The target was a bacterial host attachment protein.

Target sequence: MNQNIGLWVDHGKAFIVYVSPDGEAVTKTIESDIEPLTKSTGGGRTKTPYGKGGVSQEKSKIRRQHKIKEFYDDIISQISTAKNIYLFGPGNAKKELNLEVKKSVNLSERVLAVEPADKMTDPQIIAKVKNFYKLKK

Starting binder sequence: SEEERLIRRMRGIARRLAELLGDEAALEELKAFIEREFRERGVTEEAFDTVRNALRRYAFRIRERLEREEAAQ

The two are predicted to dock like this:
Amino acid sequence: MNQNIGLWVDHGKAFIVYVSPDGEAVTKTIESDIEPLTKSTGGGRTKTPYGKGGVSQEKSKIRRQHKIKEFYDDIISQISTAKNIYLFGPGNAKKELNLEVKKSVNLSERVLAVEPADKMTDPQIIAKVKNFYKLKK
Amino acid sequence: SEEERLIRRMRGIARRLAELLGDEAALEELKAFIEREFRERGVTEEAFDTVRNALRRYAFRIRERLEREEAAQ
């Protein structure tokens, strides 16, 4: 089933709206396992010869980037059979995900738009996706 | 070439938008729009995302026109 898909994404979750040819919408949420960024990683420095306390922020950033990549890979697996893709959301997640999508030529051709959008409720996301695909009456 | 690949990808998006509009004449309008936008901006990866966004907005303007024409019948 090749369906039209709208996808709202930020670093916390992906909310996928599948629109069938008859206009029914089915949804799925993929939650990320990504901790919010902080200015500090907590805990005082330890007195180790390796200085691990001094590099904990850098290791945390690298770990976060790996989790973001895993999150995007999961999303891509869920949308791999999409007919068309409408991608939107706040911040950088939509552009980062689109870069991952571009690694698949066939999938990237199906991305019709990548647009900014603020935080939205689930019903608002569904309505936005349905409105996008109402190009045909 | 890279330019030919980018143009072919954008024309593929135009075909998908025209299918959503349900109007074959829209495809030629979308293709002409792509040619104008790339002529003005150059055919580059940098311009591609900008032209895609503009193409989607143009397709919505075509939808509004088609809706007006339908209502006038």
């Amino acid at each position: 089933m090749n369906q039209n898909i709208g996808l709202w994404v930020d670093h916390g979750k992906a909310f996928i709206v599948y629109v069938s040819p008859d206009g029914e919408a089915v949804t799925k949420t993929i939650e990320s396992d990504i901790e919010p960024l902080t200015k500090s990683t907590g805990g005082g420095r330890t007195k180790t010869p390796y200085g691990k306390g001094g590099v904990s922020q850098e290791k945390s950033k690298i770990r976060r980037q790996h989790k973001i990549k895993e999150f995007y890979d999961d999303i891509i697996s869920q949308i791999s059979t999409a007919k068309n893709i409408y991608l939107f959301g706040p911040g950088n997640a939509k552009k980062e995900l689109n870069l991952e999508v571009k690694k698949s030529v066939n999938l990237s051709e199906r991305v019709l738009a990548v647009e900014p959008a603020d935080k939205m409720t689930d019903p608002q996301i569904i309505a936005k996706v349905k409105n996008f695909y109402k190009l045909k009456k | 070439s890279e330019e030919e690949r980018l143009i072919r990808r954008m024309r593929g998006i135009a075909r998908r938008l025209a299918e959503l509009l349900g109007d074959e004449a829209a495809l030629e309008e979308l293709k002409a729009f792509i040619e104008r936008e790339f002529r003005e901006r150059g055919v580059t990866e940098e311009a591609f995302d900008t032209v895609r966004n503009a193409l989607r907005r143009y397709a919505f303007r075509i939808r509004e026109r088609l809706e007006r024409e339908e209502a006038a019948q």

All structures and binding outcomes here were predicted by computer, not measured.

The first candidate combined G12R, R56Y and F60R. The binder's Gly12, in helix 1, had no steady contact. In helix 3, Arg56 formed a salt bridge with target Glu115 and lay against Phe132, while Phe60 rested on target Phe132 and Leu135. The predicted verdict was improved binding, and this became the baseline. Arg12 paired with target Glu109, Tyr56 covered Phe132 and Leu135 and hydrogen-bonded to the Phe132 backbone, and Arg60 bonded to the Asn131 backbone. These polar anchors may have helped, though this candidate alone could not apportion credit.

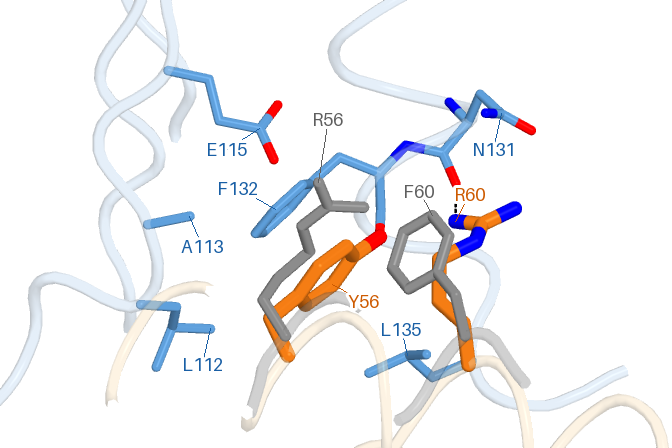
R56Y and F60R near target Glu115, Asn131, Phe132 and Leu135, with old side chains gray, new ones orange and target residues blue. Here and below, any dashes link polar atoms that lie close in one sampled model; the description keeps to bonds found in a majority of the models.

R12Y replaced the binder arginine paired with target Glu109. In a word, the prediction was worse. Tyr12 still touched Glu109, but the salt bridge vanished, as did binder Arg16's bond to that residue's backbone. Positive charge probably mattered here.

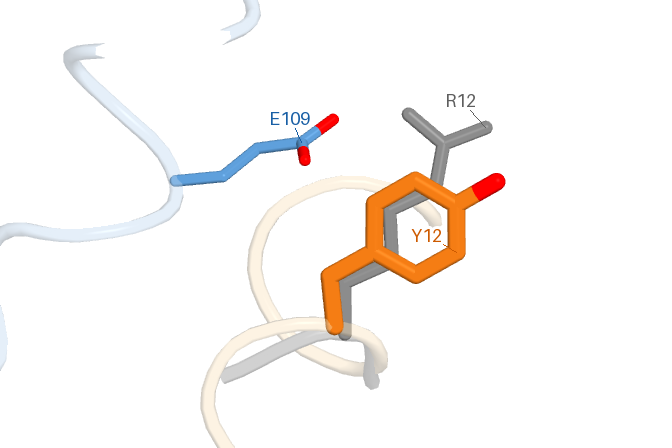
R12Y beside target Glu109.

R52Y changed a helix 3 arginine lying against target Leu112 and Val114. The change sharply decreased predicted affinity. No reliable bound arrangement emerged, so the contacts offered no explanation.

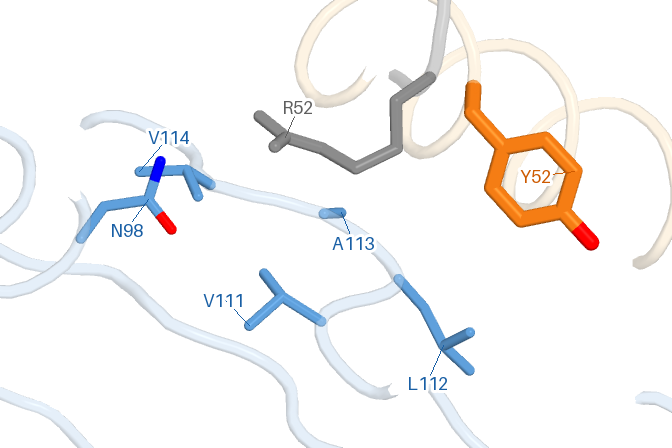
R52Y laid onto the baseline's pose, near target Val111 to Val114.

L21Y enlarged a helix 1 leucine that contacted target Leu135. The variant brought no real predicted gain or loss and was set aside. Tyr21 met target Lys134 and bonded to the Phe132 backbone, while binder Tyr56 lost its own bond there, perhaps an even trade.

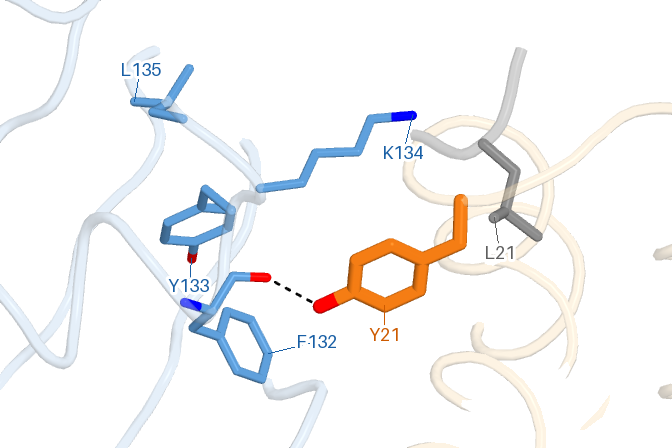
L21Y near target Phe132, Lys134 and Leu135.

L20I, L21V and R60W came together. Binder Leu20 had touched target Tyr133 and Leu135, Leu21 had touched Leu135, and Arg60 had bonded to Asn131. The computed verdict was reduced binding. Ile20 kept its partners, but Val21 only grazed Leu135, and Trp60 traded the hydrogen bond for contact with Phe132. Either loss could have contributed.

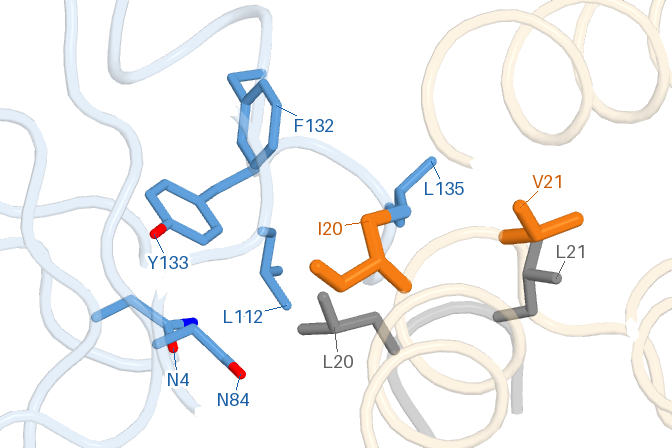
L20I and L21V near target Tyr133 and Leu135.

Next came R9L, L21R and E70K. Binder Arg9, in helix 1, had brushed target Lys102, Ser108 and Glu109; Leu21 had rested on Leu135; and Glu70, in helix 3, had skimmed Lys137. I would sum up the prediction as much worse. The binder could not be placed reliably. A charge beside hydrophobic Leu135 was one possible culprit.

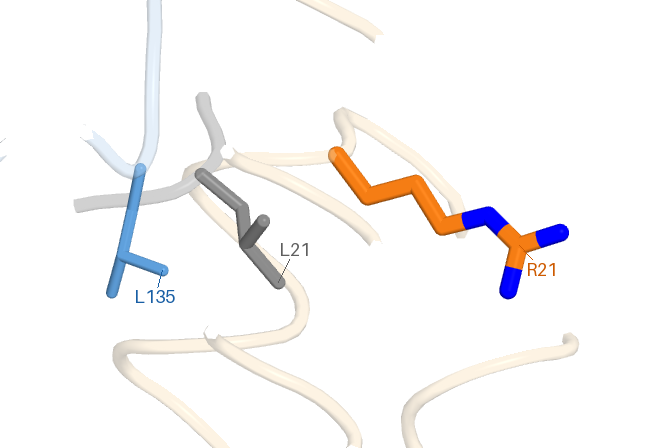
L21R laid onto the baseline's pose, beside target Leu135.

R52I put a branched hydrocarbon where the binder's arginine had met target Leu112 and Val114. It greatly lowered predicted affinity. Ile52 retained only Leu112, suggesting that hydrophobicity could not replace arginine's reach or charged tip.

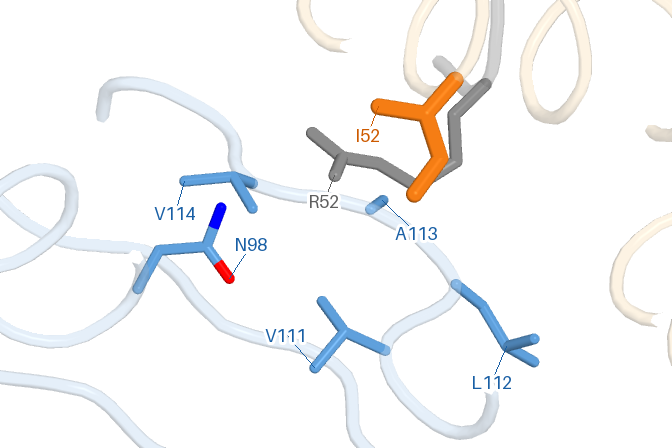
R52I near target Leu112 and Val114.

L20H, Y56G and E70D altered binder Leu20, against target Tyr133 and Leu135; Tyr56, against Phe132 and Leu135; and Glu70, just within reach of Lys137. The variant was dropped, with far weaker predicted binding. Its placement was uncertain. Glycine removed a large contact surface and tends to destabilize helices, but its share of the loss was unknown.

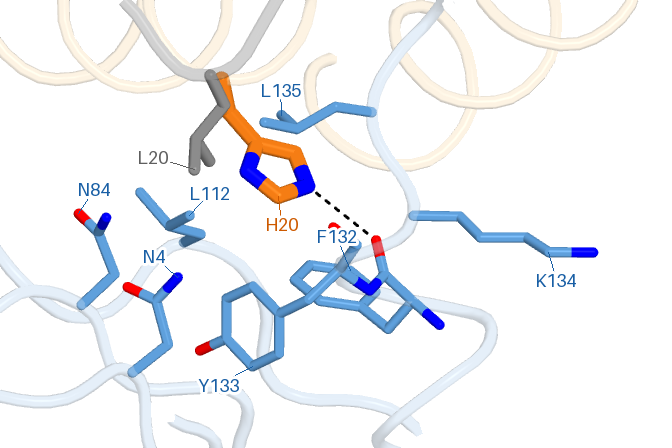
L20H near target Tyr133 and Leu135.

Y56F removed just the hydroxyl from the binder tyrosine that bonded to target Phe132's backbone. The predicted verdict was greatly reduced binding. Phe56 still contacted Phe132 and Leu135 and added Ala113, but could not make the hydrogen bond. The ring alone was apparently insufficient.

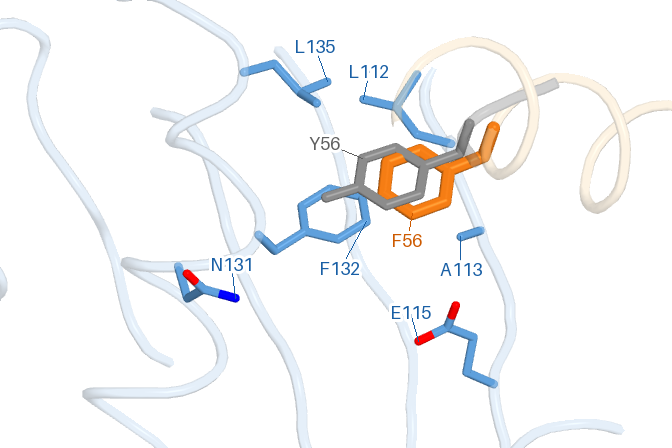
Y56F near target Ala113, Phe132 and Leu135.

R52K kept the positive charge of the binder residue lying on target Leu112 and Val114. Put briefly, the forecast was far worse. Lys52 bonded to the target's Val111 backbone instead, while binder Arg16, Glu45 and Tyr56 lost polar links to Glu109, Lys102 and Phe132, respectively. Arginine's shape, including its flat guanidinium group, probably mattered beyond its charge.

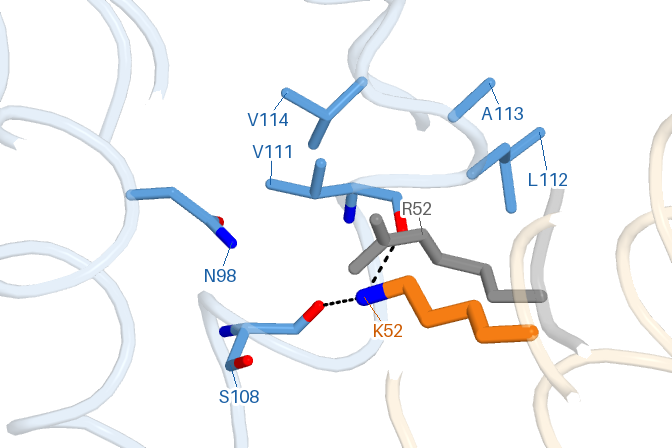
R52K near target Val111, Leu112 and Val114.

R52K returned with N53Q and Y56H. Binder Arg52 had contacted target Leu112 and Val114, Asn53 had touched Ala113 and bonded to the Val114 backbone, and Tyr56 had held Phe132 and Leu135. Together they cut predicted affinity steeply. Lys52 bonded to the target backbone at Ser108 and Val111, Gln53 disengaged, and His56 touched only Ala113. R52K had been very costly alone, so the other mutations were hard to judge.

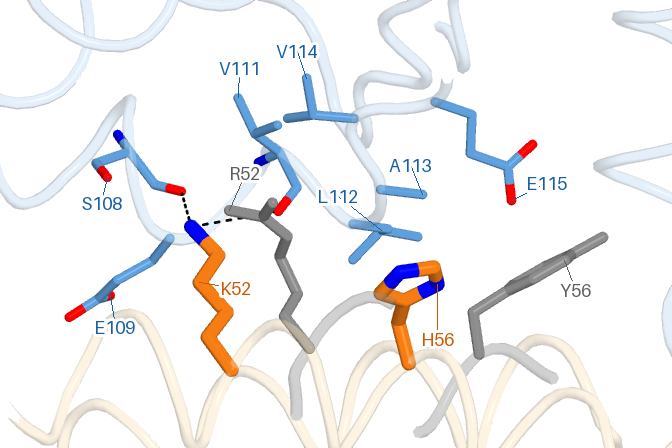
Y56H and R52K near target Ser108, Val111 and Ala113.

L21S, D49F and E67N changed binder Leu21, against target Leu135, and two helix 3 residues: Asp49, salt-bridged to Lys102, and Glu67, against Lys137. This variant was discarded, as it was expected to bind far worse. No dependable complex emerged, though losing both a hydrophobic contact and a charge pair was a plausible cause.

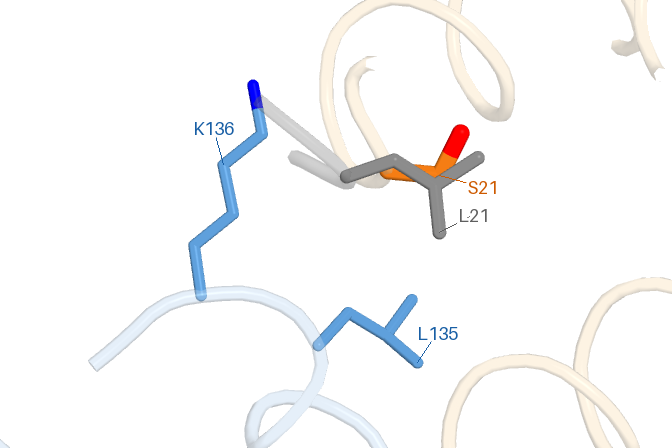
L21S near target Leu135 and Lys136.

R9Q neutralized the binder arginine that brushed target Lys102, Ser108 and Glu109. The modelled verdict was essentially unchanged binding, so the baseline stayed. Gln9 only grazed Val105 and Glu109, suggesting that the charge had contributed little.

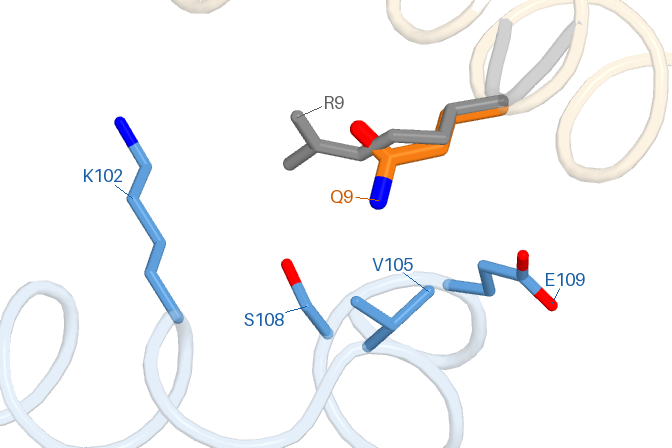
R9Q near target Val105 and Glu109.

E67Q neutralized the binder glutamate lying against target Lys137. My word for the prediction would be neutral, and the mutation was not kept. Gln67 touched Lys137 only lightly, so this contact seemed dispensable.

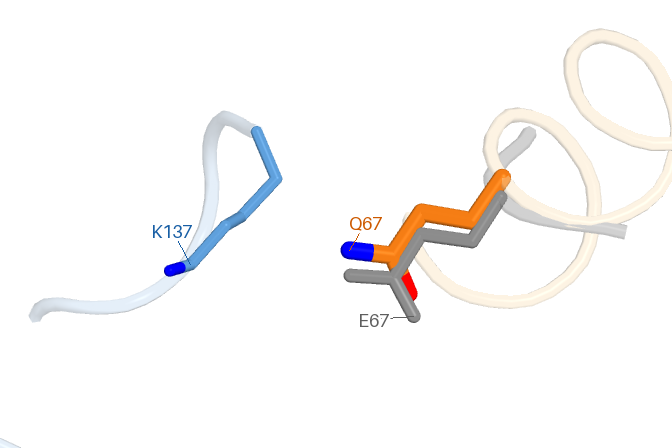
E67Q beside target Lys137.

R52V shortened the binder side chain spanning target Leu112 and Val114. The change heavily reduced computed affinity. Like isoleucine, Val52 reached only Leu112, again pointing to a need for arginine's length and tip.

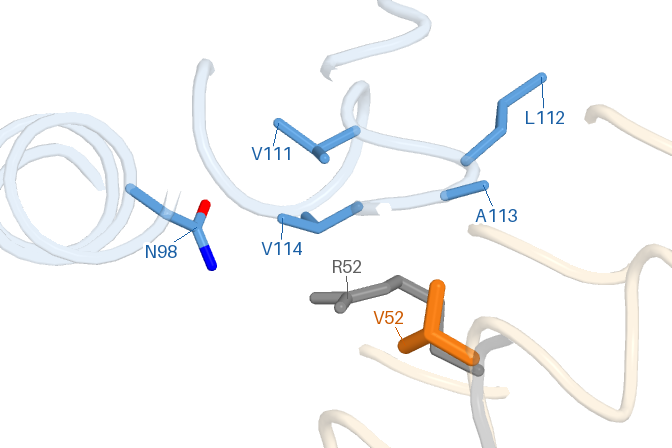
R52V near target Leu112 and Val114.

G22P, R60F and E67H altered binder Gly22, a loop residue skimming target Lys136; Arg60, bonded to Asn131; and Glu67, against Lys137. The variant was dropped for weaker predicted binding. Pro22 and His67 made only glancing contacts, and Phe60 lay on target Leu135 without the Asn131 bond. As with Trp60, that missing bond may have mattered, but neither mutation was tested alone.

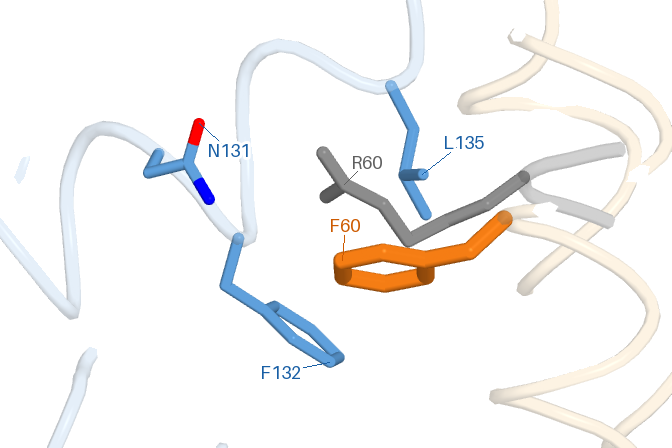
R60F near target Asn131, Phe132 and Leu135.

R9E, L17R and E67D followed. Binder Arg9 had brushed target Lys102, Ser108 and Glu109; Leu17, in helix 1, had grazed Leu112 and Leu135; and Glu67 had met Lys137. The predicted verdict was much weaker binding. Glu9 bonded to target Ser108 and lay against Glu109, Arg17 pressed on Leu112 and Phe132, and Asp67 lost contact. Pairing like charges and putting arginine among hydrophobic residues may both have hurt.

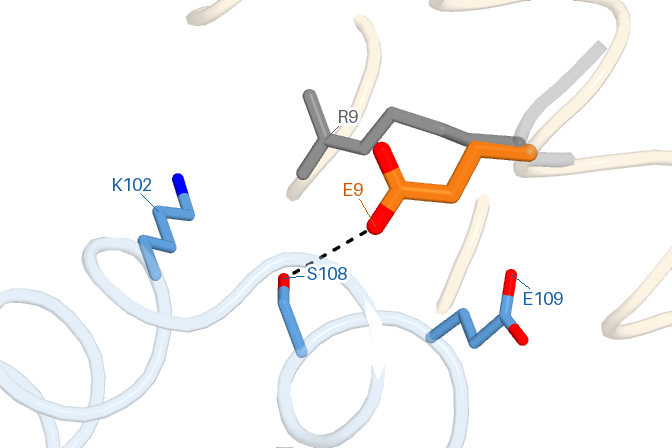
R9E near target Lys102, Ser108 and Glu109.

R9A, L17F and Y56R changed the binder's lightly engaged Arg9 and Leu17, near target Glu109 and Leu112, along with Tyr56, bonded to Phe132. In short, the prediction was far worse. The binding arrangement was unresolved. Given Y56F, losing the tyrosine was a reasonable but unproven explanation.

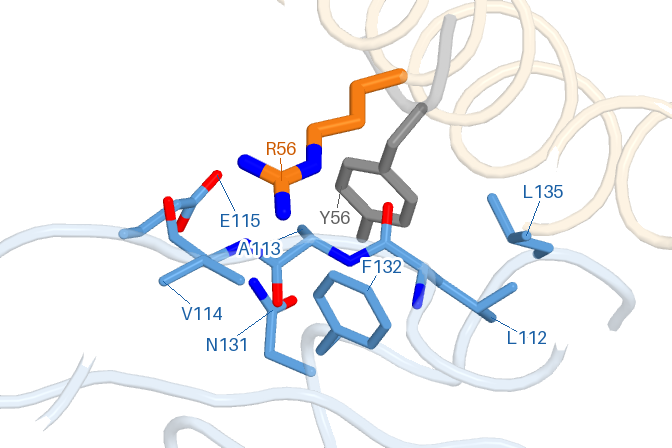
Y56R laid onto the baseline's pose, near target Glu115, Phe132 and Leu135.

R9I placed a branched hydrophobic residue where the binder's arginine had brushed target Lys102, Ser108 and Glu109. It increased predicted affinity and joined the baseline. Ile9 settled against target Val105, Ser108 and Glu109, and binder Leu20 gained a backbone hydrogen bond with Lys136. Since glutamine had changed little, the benefit probably came from closer nonpolar contact rather than charge removal.

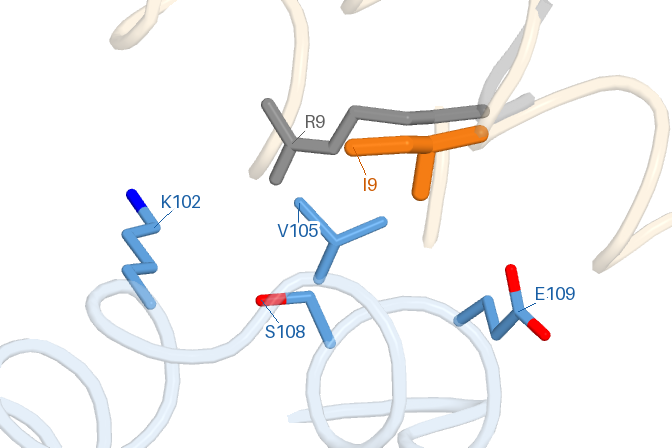
R9I near target Val105, Ser108 and Glu109.

That candidate was the best overall. It carried R9I, G12R, R56Y and F60R, had a confidently modelled interface, and was predicted to bind far better than the starting design.

Final binder sequence: SEEERLIRIMRRIARRLAELLGDEAALEELKAFIEREFRERGVTEEAFDTVRNALYRYARRIRERLEREEAAQ

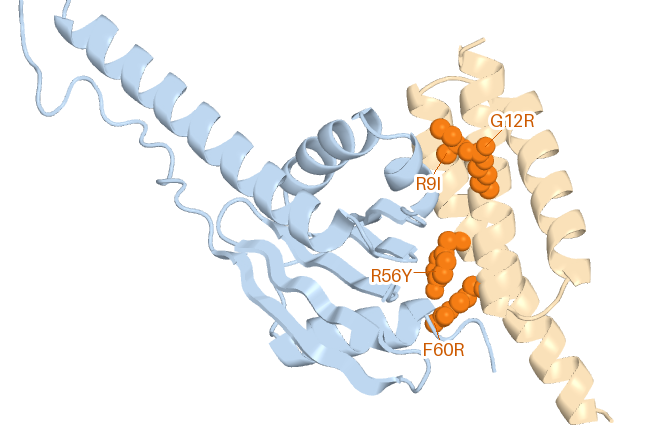
The final complex, with the target pale blue, the binder pale orange and side chains that differ from the start as orange spheres.

For this target, the predictions favored hydrophobic contact secured by polar anchors. In binder helix 1, that meant isoleucine at 9 against target Val105 and arginine at 12 for Glu109. Binder Ile13 and Arg16 covered target Leu112, with Arg16 also bonding to Lys83, Asn84 and Glu109, while Leu20 and Leu21 covered Leu135. Position 21 tolerated tyrosine.

In helix 3, the clearest preferences were arginine at 52, along target Val111 to Ala113, and tyrosine at 56, bonded to the Phe132 backbone. Arginine at 60 for target Asn131 had less direct support. Binder Glu45 and Asp49 paired with target Lys102, Asn53 and Arg63 bonded to the backbone at Val114 and Lys134, and the charge at 67 appeared optional.

The predictions argued against replacing binder Arg52, even with lysine, removing Tyr56's hydroxyl, or giving up Arg12's salt bridge. More tentatively, since they came only in combinations, they disfavored small or charged residues at 21 and aromatic ones at 60.